Student: Which surface of the target does this antibody Fv cover?

Tutor: It covers strands, neighboring loops and parts of the helices of small ribosomal subunit protein bS16, a surface with both acidic and basic patches. All structures and binding outcomes here are computed, not measured.

Student: The target sequence is: MLKIRLARHGRKGRPFYRVVVQDSRNARDGRFVERVGHYDPLTDPATFEVDAERIKHWLSHGAQPTETVHRFLAKEGLIEPFQPKPRSKRAEAKKAAAAAAAAAASDE

The starting Fv is: VH: EVQLVQSGAEVKKPGASVKVSCKASGYTFTSSLMHWVRQAPGQGLEWIGYIQRRYNKATYARKFQGRVTMTADTSTSTVYMELSSLRSEDTAVYYCARGSWFSPGSFGYWGQGTLVTVSS VL: DVQVTQSPSSLSASVGDRVTITCRSSQSFYASDGEYLFSWYLHKPGKAPQLLIYEASSRASGVPDRFSGSGSGTDFTLTISSLQPEDFATYYCQQTDRGISTFGQGTKVEIK

Predicted structure:
Amino acid sequence: MLKIRLARHGRKGRPFYRVVVQDSRNARDGRFVERVGHYDPLTDPATFEVDAERIKHWLSHGAQPTETVHRFLAKEGLIEPFQPKPRSKRAEAKKAAAAAAAAAASDE
Amino acid sequence: EVQLVQSGAEVKKPGASVKVSCKASGYTFTSSLMHWVRQAPGQGLEWIGYIQRRYNKATYARKFQGRVTMTADTSTSTVYMELSSLRSEDTAVYYCARGSWFSPGSFGYWGQGTLVTVSS
Amino acid sequence: DVQVTQSPSSLSASVGDRVTITCRSSQSFYASDGEYLFSWYLHKPGKAPQLLIYEASSRASGVPDRFSGSGSGTDFTLTISSLQPEDFATYYCQQTDRGISTFGQGTKVEIK
């Protein structure tokens, strides 16, 4: 599976990242398919830049951005923003239980 | 292709202000930085600051803090640098400059330069 | 604040000479896979500066292979392996940290 991810560069306390396309089987060994951008969290505000043509290419070939990269790409209009996730079944059940408890209390 | 086109030369008196524009065309990424650099006659390159267009937020070199203001017009892809309380030593060619996505701190793209002359 | 000291301030050389210019930074910003923070420029009067080397050792597009950069930690070097007539110019190193740029004082390369 191809991922589009941030690869850490720089020193402790001074992060600097490349945006890379990487096969997940090679994750963490440093090998990547293509360098396509950078992210610098220490500029004010942080900067994120990519080669839009290469990003579109890899997206069309099924590469999956990480959640962080997805958010940045969406800000630049290169991918659709995340849709709000449905509330978790536990959170919905807790809210429903609270509503039922409130309704029962008012009947008493 | 990325191109940076600056406003024309200016002649100013001491104490005045100057506002130089830099219009980007080709590719502009709103979270990228536009830098300003100057060179006075017989002097080296001097970094003034940068502006990030998306947030219209700038960072200035200590020497220029309090005298420089950078702004961006997102609708026209134009950034501005205004320098106030001009002195004769502010006579210089002013450049806007930027890097690319692979090396954002290495200025591969430069405007043509704007000569600002401060004389009484 | 980062300080960058460039040497020499000037030098005289003949066409064909090997020229070496050095910069020393007061702080080290060395990335594990390379250096993203150090660049070299050529400047001629009346023209915008020209990027020669980025990431300490990578040549910019269109830059002849006689130009090479090297260095690590705080010490960085630009080498011109065989000086050509068009290479007589002033050279600047640059270090970038968190978007803040610091240029060296410049090295003027003059014809002997």

Tutor: Numbering is sequential along each chain. Binder residues carry HC or LC, for heavy or light chain, and unprefixed residues are the target's. Each round mutates the parent sequence, the best design so far.

Student: Would one expect HC p.Leu33His, HC p.Phe102Glu and LC p.Tyr36Phe to weaken binding?

Tutor: Yes, weaker binding is predicted, so the parent stays. HC His33 hydrogen-bonds to Thr47 but loses leucine's contact with Thr43, and the LC ring shifts from Phe16 to His9. HC Glu102 keeps the backbone bond to Arg35, while HC Ser31 loses its bond to Phe48. No single mutation can be blamed.

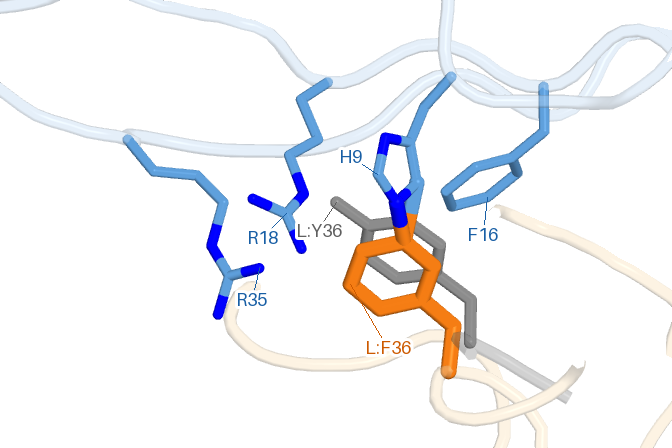
LC p.Tyr36Phe near His9 and Phe16, with the old side chain gray, the new orange and target residues blue. In every panel, a dashed line is a polar contact in that particular model; the text goes by what most predictions agree on, which may be fewer bonds.

Student: Are HC p.Gln52Leu and HC p.Trp101Arg likely to harm binding?

Tutor: Yes, severe harm is predicted. In the parent, HC Gln52 bonds to Ala46's backbone, and HC Trp101 lies across Arg35 to Gly37 and Glu49 to Asp51. The variant cannot be placed reliably, so its contacts are unknown.

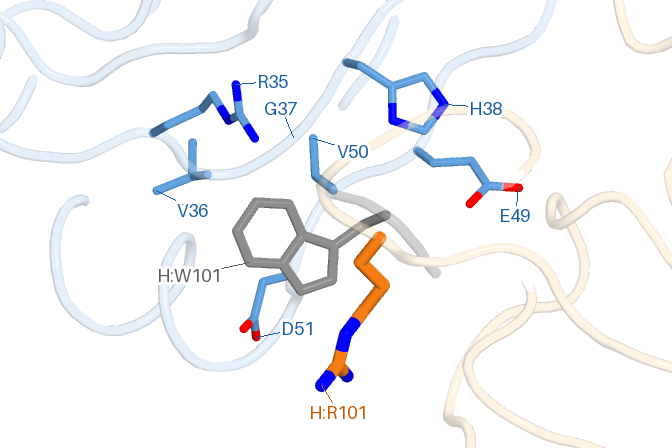
HC p.Trp101Arg near Arg35, His38 and Glu49.

Student: How does HC p.Trp101Pro alone affect binding strength?

Tutor: Predicted strength increases, making this the parent sequence. Proline keeps contact with Glu49 to Asp51 and pairs backbone to backbone with His38, while HC Phe102 settles against Arg35 and Val36. The rigid ring may brace the loop for that pairing.

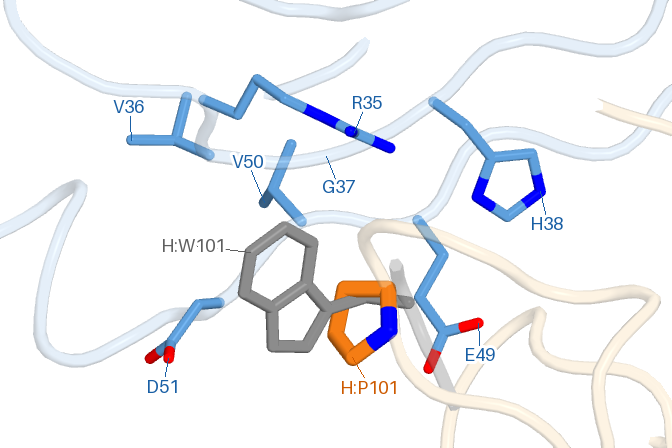
HC p.Trp101Pro near His38, Val50 and Asp51.

Student: How does a variant with HC p.Ser32Leu, HC p.Leu33Asn and HC p.Phe102Leu compare with the parent?

Tutor: It is predicted to bind more tightly, and all three carry forward. HC Leu32 still rests on Glu49. HC Asn33, replacing a leucine that only grazes Thr43 and Thr47, adds packing and a backbone bond to Glu49. HC Leu102's backbone bonds to Arg18 instead of Arg35, and HC Ser31 pairs with Val50's backbone. A closer fit along that strand may outweigh the lost salt bridge between HC Arg98 and Glu49.

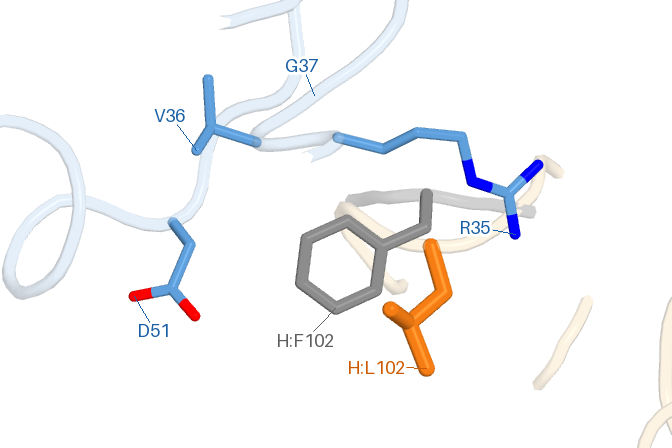
HC p.Phe102Leu near Arg35, Val36 and Asp51.

Student: Weaker or stronger with HC p.Ser31Asp, LC p.Glu35Leu and LC p.Glu55Pro?

Tutor: Weaker, by prediction. HC Asp31 loses the bonds to Val50 and brings negative charge near Glu49. Replacing the LC glutamates removes salt bridges to Arg18 and Arg35 and a hydrogen bond to His9, probably leaving that basic patch poorly matched.

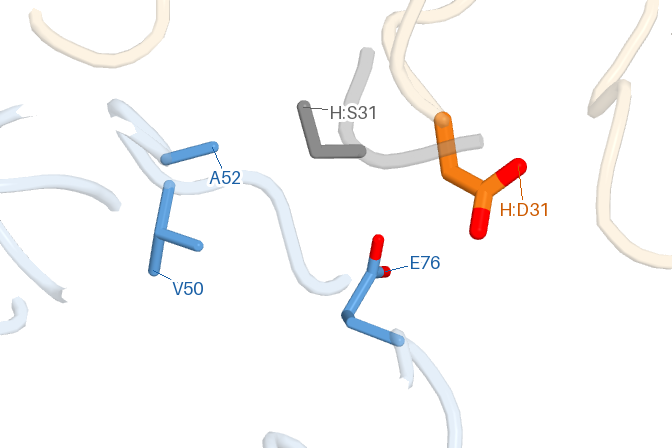
HC p.Ser31Asp near Val50, Ala52 and Glu76.

Student: What do HC p.Pro101Asn and LC p.Phe29Asp do to affinity?

Tutor: They lower predicted affinity. HC Asn101 keeps proline's contacts, and LC Asp29 only brushes Arg11, which LC Tyr30 releases. The contacts explain little, though lost loop rigidity could contribute.

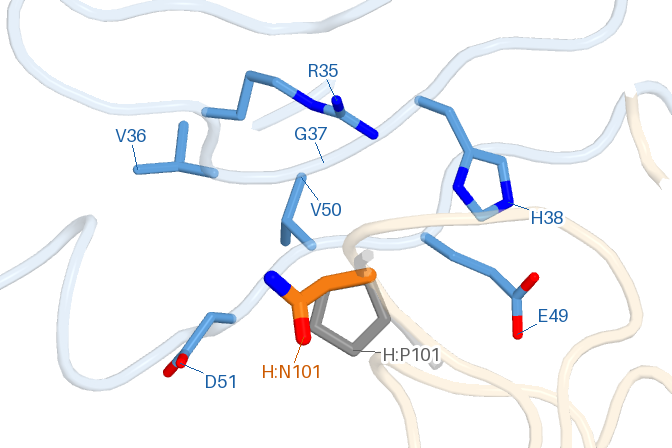
HC p.Pro101Asn near His38, Val50 and Asp51.

Student: Would one anticipate poorer binding with HC p.Ser100Val and LC p.Arg98Asp?

Tutor: Yes, far weaker binding is expected. LC Asp98 turns a like-charge encounter with Arg14 into a salt bridge, but HC Val100 loses the backbone bond to His38, and HC Ser31 unpairs from Val50. The branched valine may distort its loop.

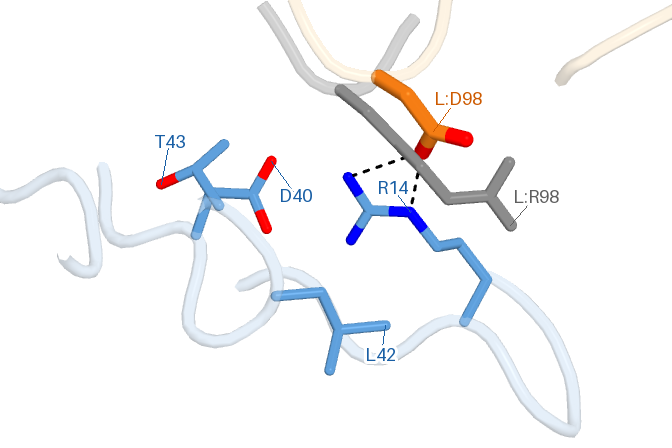
LC p.Arg98Asp near Arg14 and Leu42.

Student: Is harm likely from HC p.Tyr55Gln, LC p.Tyr30Phe and LC p.Tyr54Asp?

Tutor: No, they are predicted to be neutral, and the parent stays. HC Gln55 lies against Pro45 as tyrosine does, suggesting that an aromatic ring is optional there. LC Phe30 eases away from Arg11, and LC position 54 makes no lasting contact either way.

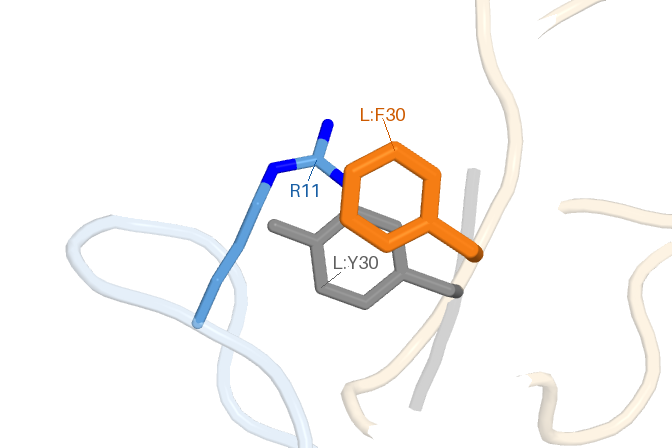
LC p.Tyr30Phe near Arg11.

Student: What is the impact of HC p.Tyr55Arg, HC p.Ser103Trp and LC p.Gly99Glu?

Tutor: Computed binding strength falls sharply. LC Glu99 gains contact with Thr43, but HC Arg55 leaves Pro45, HC Trp103 finds no stable partner, and HC Ser100 loses its bond to His38. Tryptophan may be too bulky where serine skims His38.

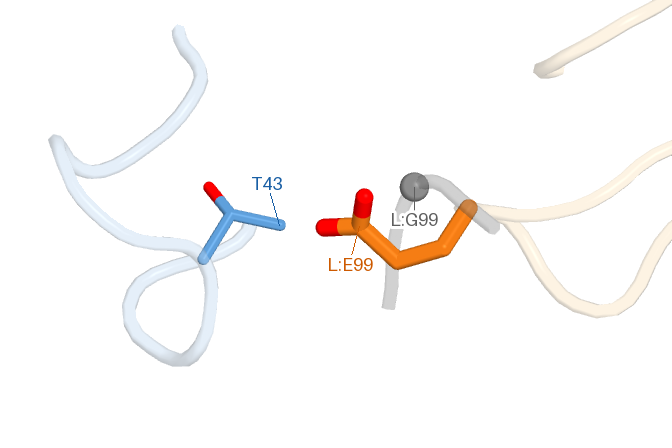
LC p.Gly99Glu near Thr43.

Student: How does HC p.Ser106Ala bind compared with the parent?

Tutor: About equally in the predictions, so it is not kept. Neither side chain engages the target steadily.

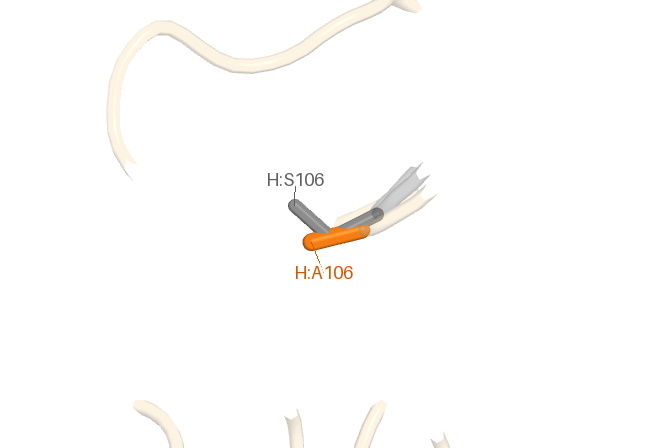
HC p.Ser106Ala, with no target residue close enough to draw.

Student: Weaker or stronger with HC p.Ser103Gly, LC p.Ser32Gly and LC p.Arg98Lys?

Tutor: Neither is predicted, and the parent stands. LC Lys98 preserves packing against Arg14 and Leu42, and HC Gly103 stays peripheral. LC Gly32 gives up backbone pairing with His9, perhaps offset by a new salt bridge from LC Glu35 to Arg35.

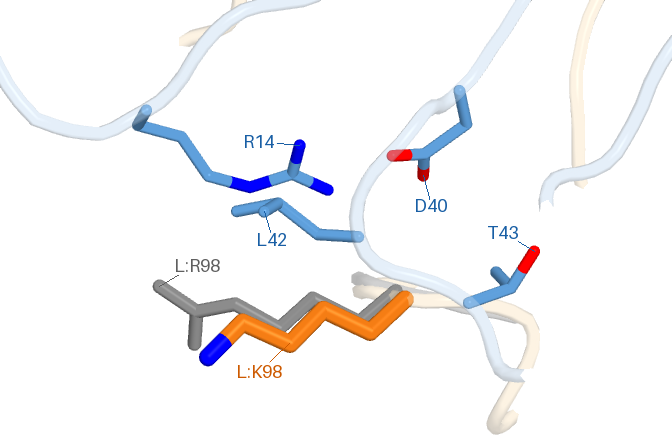
LC p.Arg98Lys near Arg14 and Leu42.

Student: What happens to affinity with HC p.Leu32Lys, HC p.Tyr50Leu and HC p.Gln52Tyr?

Tutor: Modelled affinity drops greatly. HC Lys32 hardly reaches Glu49 despite their opposite charges, and HC Leu50 loses a faint contact with Thr43 and Thr47. HC Tyr52 spreads over Thr43 to Pro45 but lacks glutamine's bond to the Pro45 backbone. The added bulk apparently cannot replace those interactions.

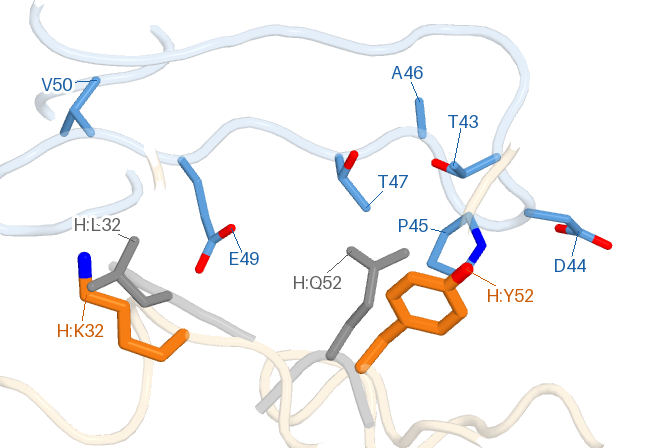
HC p.Gln52Tyr and HC p.Leu32Lys near Pro45, Thr47 and Glu49.

Student: Should HC p.Asn33Ser, HC p.Gln52Arg and HC p.Tyr55Asn make it bind less well?

Tutor: Yes, weaker binding is expected. HC Ser33 still bonds to Glu49, but HC Arg52 and HC Asn55 largely let go of Pro45, and HC Ser31 loses its bonds to Val50. The hold on both loop and strand seems to loosen.

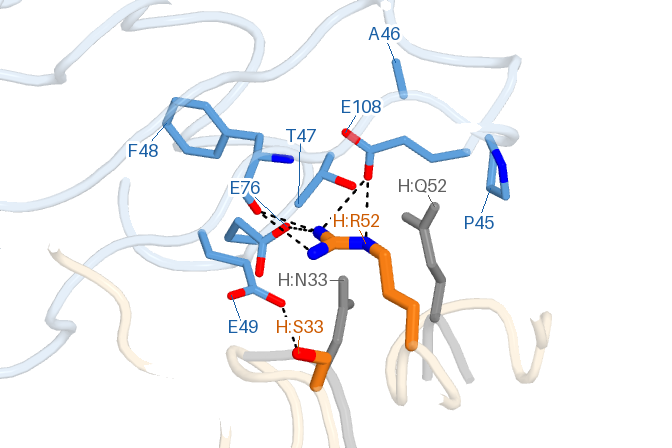
HC p.Gln52Arg and HC p.Asn33Ser near Pro45, Phe48 and Glu49.

Student: Are HC p.Leu32Lys, HC p.Arg54Tyr and HC p.Tyr55Met likely to be harmful?

Tutor: Yes, the predicted loss is large. HC Arg54 bonds to the backbones of Lys75 and Glu76 and pairs with Glu76's charge, and tyrosine does none of this. HC Met55 keeps Pro45 and HC Lys32 bridges to Glu76, but HC Ser31's bonds to Val50 go. A salt bridge from elsewhere seems a poor substitute.

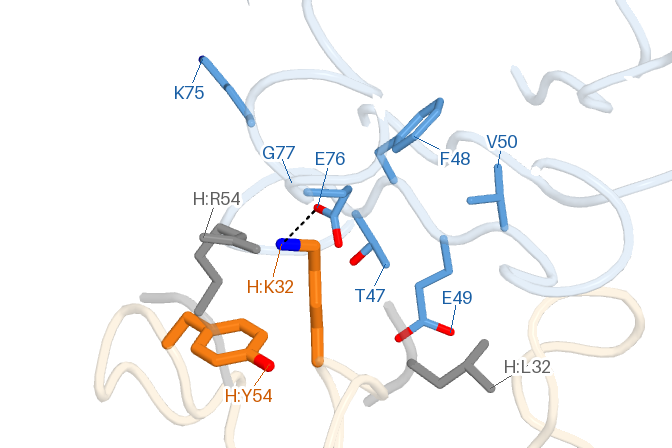
HC p.Arg54Tyr and HC p.Leu32Lys near Glu49, Lys75 and Glu76.

Student: What impact do HC p.Arg53Pro and HC p.Tyr55Ile have?

Tutor: Predicted binding strength increases, and this becomes the parent sequence. HC Pro53 gives up a salt bridge to Glu76, HC Ile55 stays on Pro45, and HC Thr59 gains a bond to Asp44's backbone. The contacts alone hardly explain the gain; proline may stiffen the loop, or isoleucine may fit better.

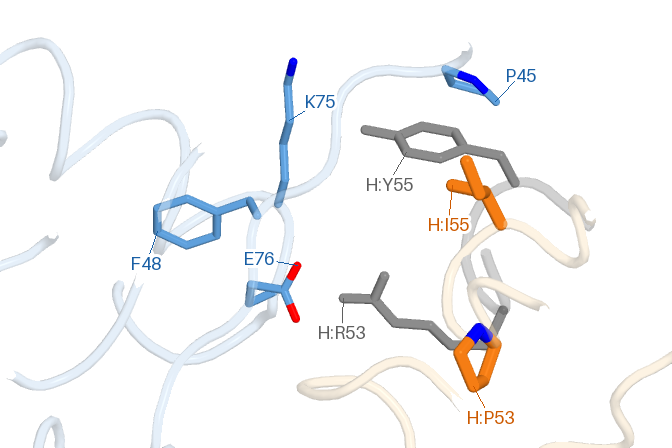
HC p.Tyr55Ile and HC p.Arg53Pro near Pro45 and Glu76.

Student: How does a variant with HC p.Ser31Asn, HC p.Asn33Leu and LC p.Asp97Met compare?

Tutor: It is predicted to bind much like the parent, which stays. The backbone bonds to Val50 and Glu49 survive, HC Asn31 adds bonds to Glu76, and HC Leu33 reaches Thr47. LC Met97 forfeits the salt bridge to Arg14, possibly cancelling those gains.

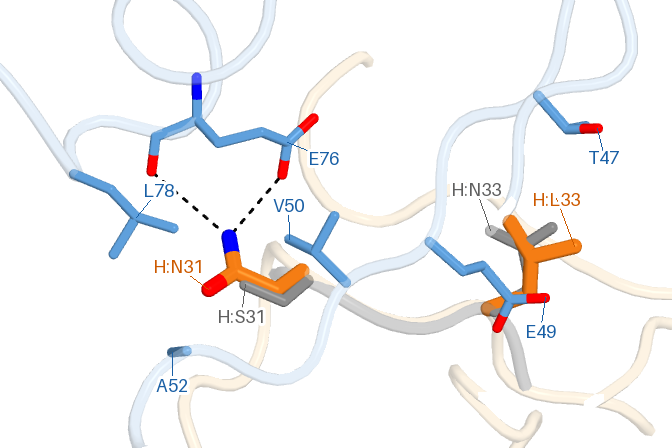
HC p.Ser31Asn and HC p.Asn33Leu near Glu49, Val50 and Glu76.

Student: Which design is best overall?

Tutor: The one with HC p.Ser32Leu, HC p.Leu33Asn, HC p.Arg53Pro, HC p.Tyr55Ile, HC p.Trp101Pro and HC p.Phe102Leu. It is predicted to bind far better than the start, with a confidently modelled interface.

Its sequence is: VH: EVQLVQSGAEVKKPGASVKVSCKASGYTFTSLNMHWVRQAPGQGLEWIGYIQPRINKATYARKFQGRVTMTADTSTSTVYMELSSLRSEDTAVYYCARGSPLSPGSFGYWGQGTLVTVSS VL: DVQVTQSPSSLSASVGDRVTITCRSSQSFYASDGEYLFSWYLHKPGKAPQLLIYEASSRASGVPDRFSGSGSGTDFTLTISSLQPEDFATYYCQQTDRGISTFGQGTKVEIK

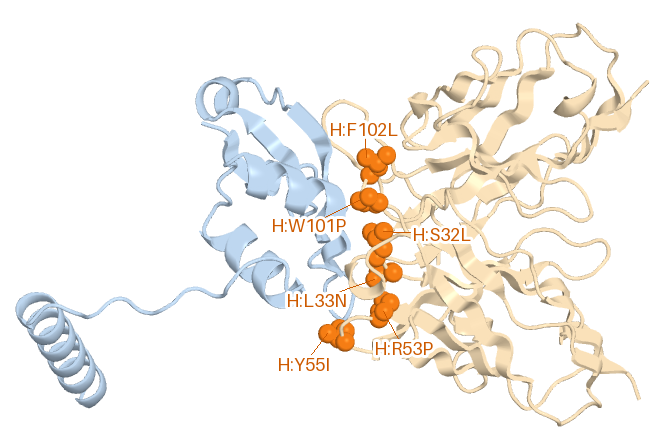
The final complex, with the target pale blue, the binder pale orange and side chains that differ from the start as orange spheres.

Student: What does this target want from a binder?

Tutor: The predictions favor backbone hydrogen bonds to its strands: HC Ser31 to Val50, HC Asn33 to Glu49, and HC positions 100 to 102 to His38, Arg18 and Arg35. Proline at HC 101 is the only improvement isolated by a single mutation. Around that core they favor leucine at HC 32 against Glu49, glutamine at HC 52 bonding to Pro45, and an uncharged side chain such as isoleucine at HC 55 resting on it.

The favored design also matches charges, with HC Arg54 at Glu76, LC Glu35 and LC Glu55 at the Arg18 and Arg35 patch, and LC Asp97 at Arg14. The predictions discourage removing that arginine or those glutamates, putting charge at HC 31, 32 or 101, and adding bulk at HC 52, 100 or 103, though these warnings all come from combined mutations. Here, a new salt bridge does not rescue a variant that loses its backbone pairing with Val50.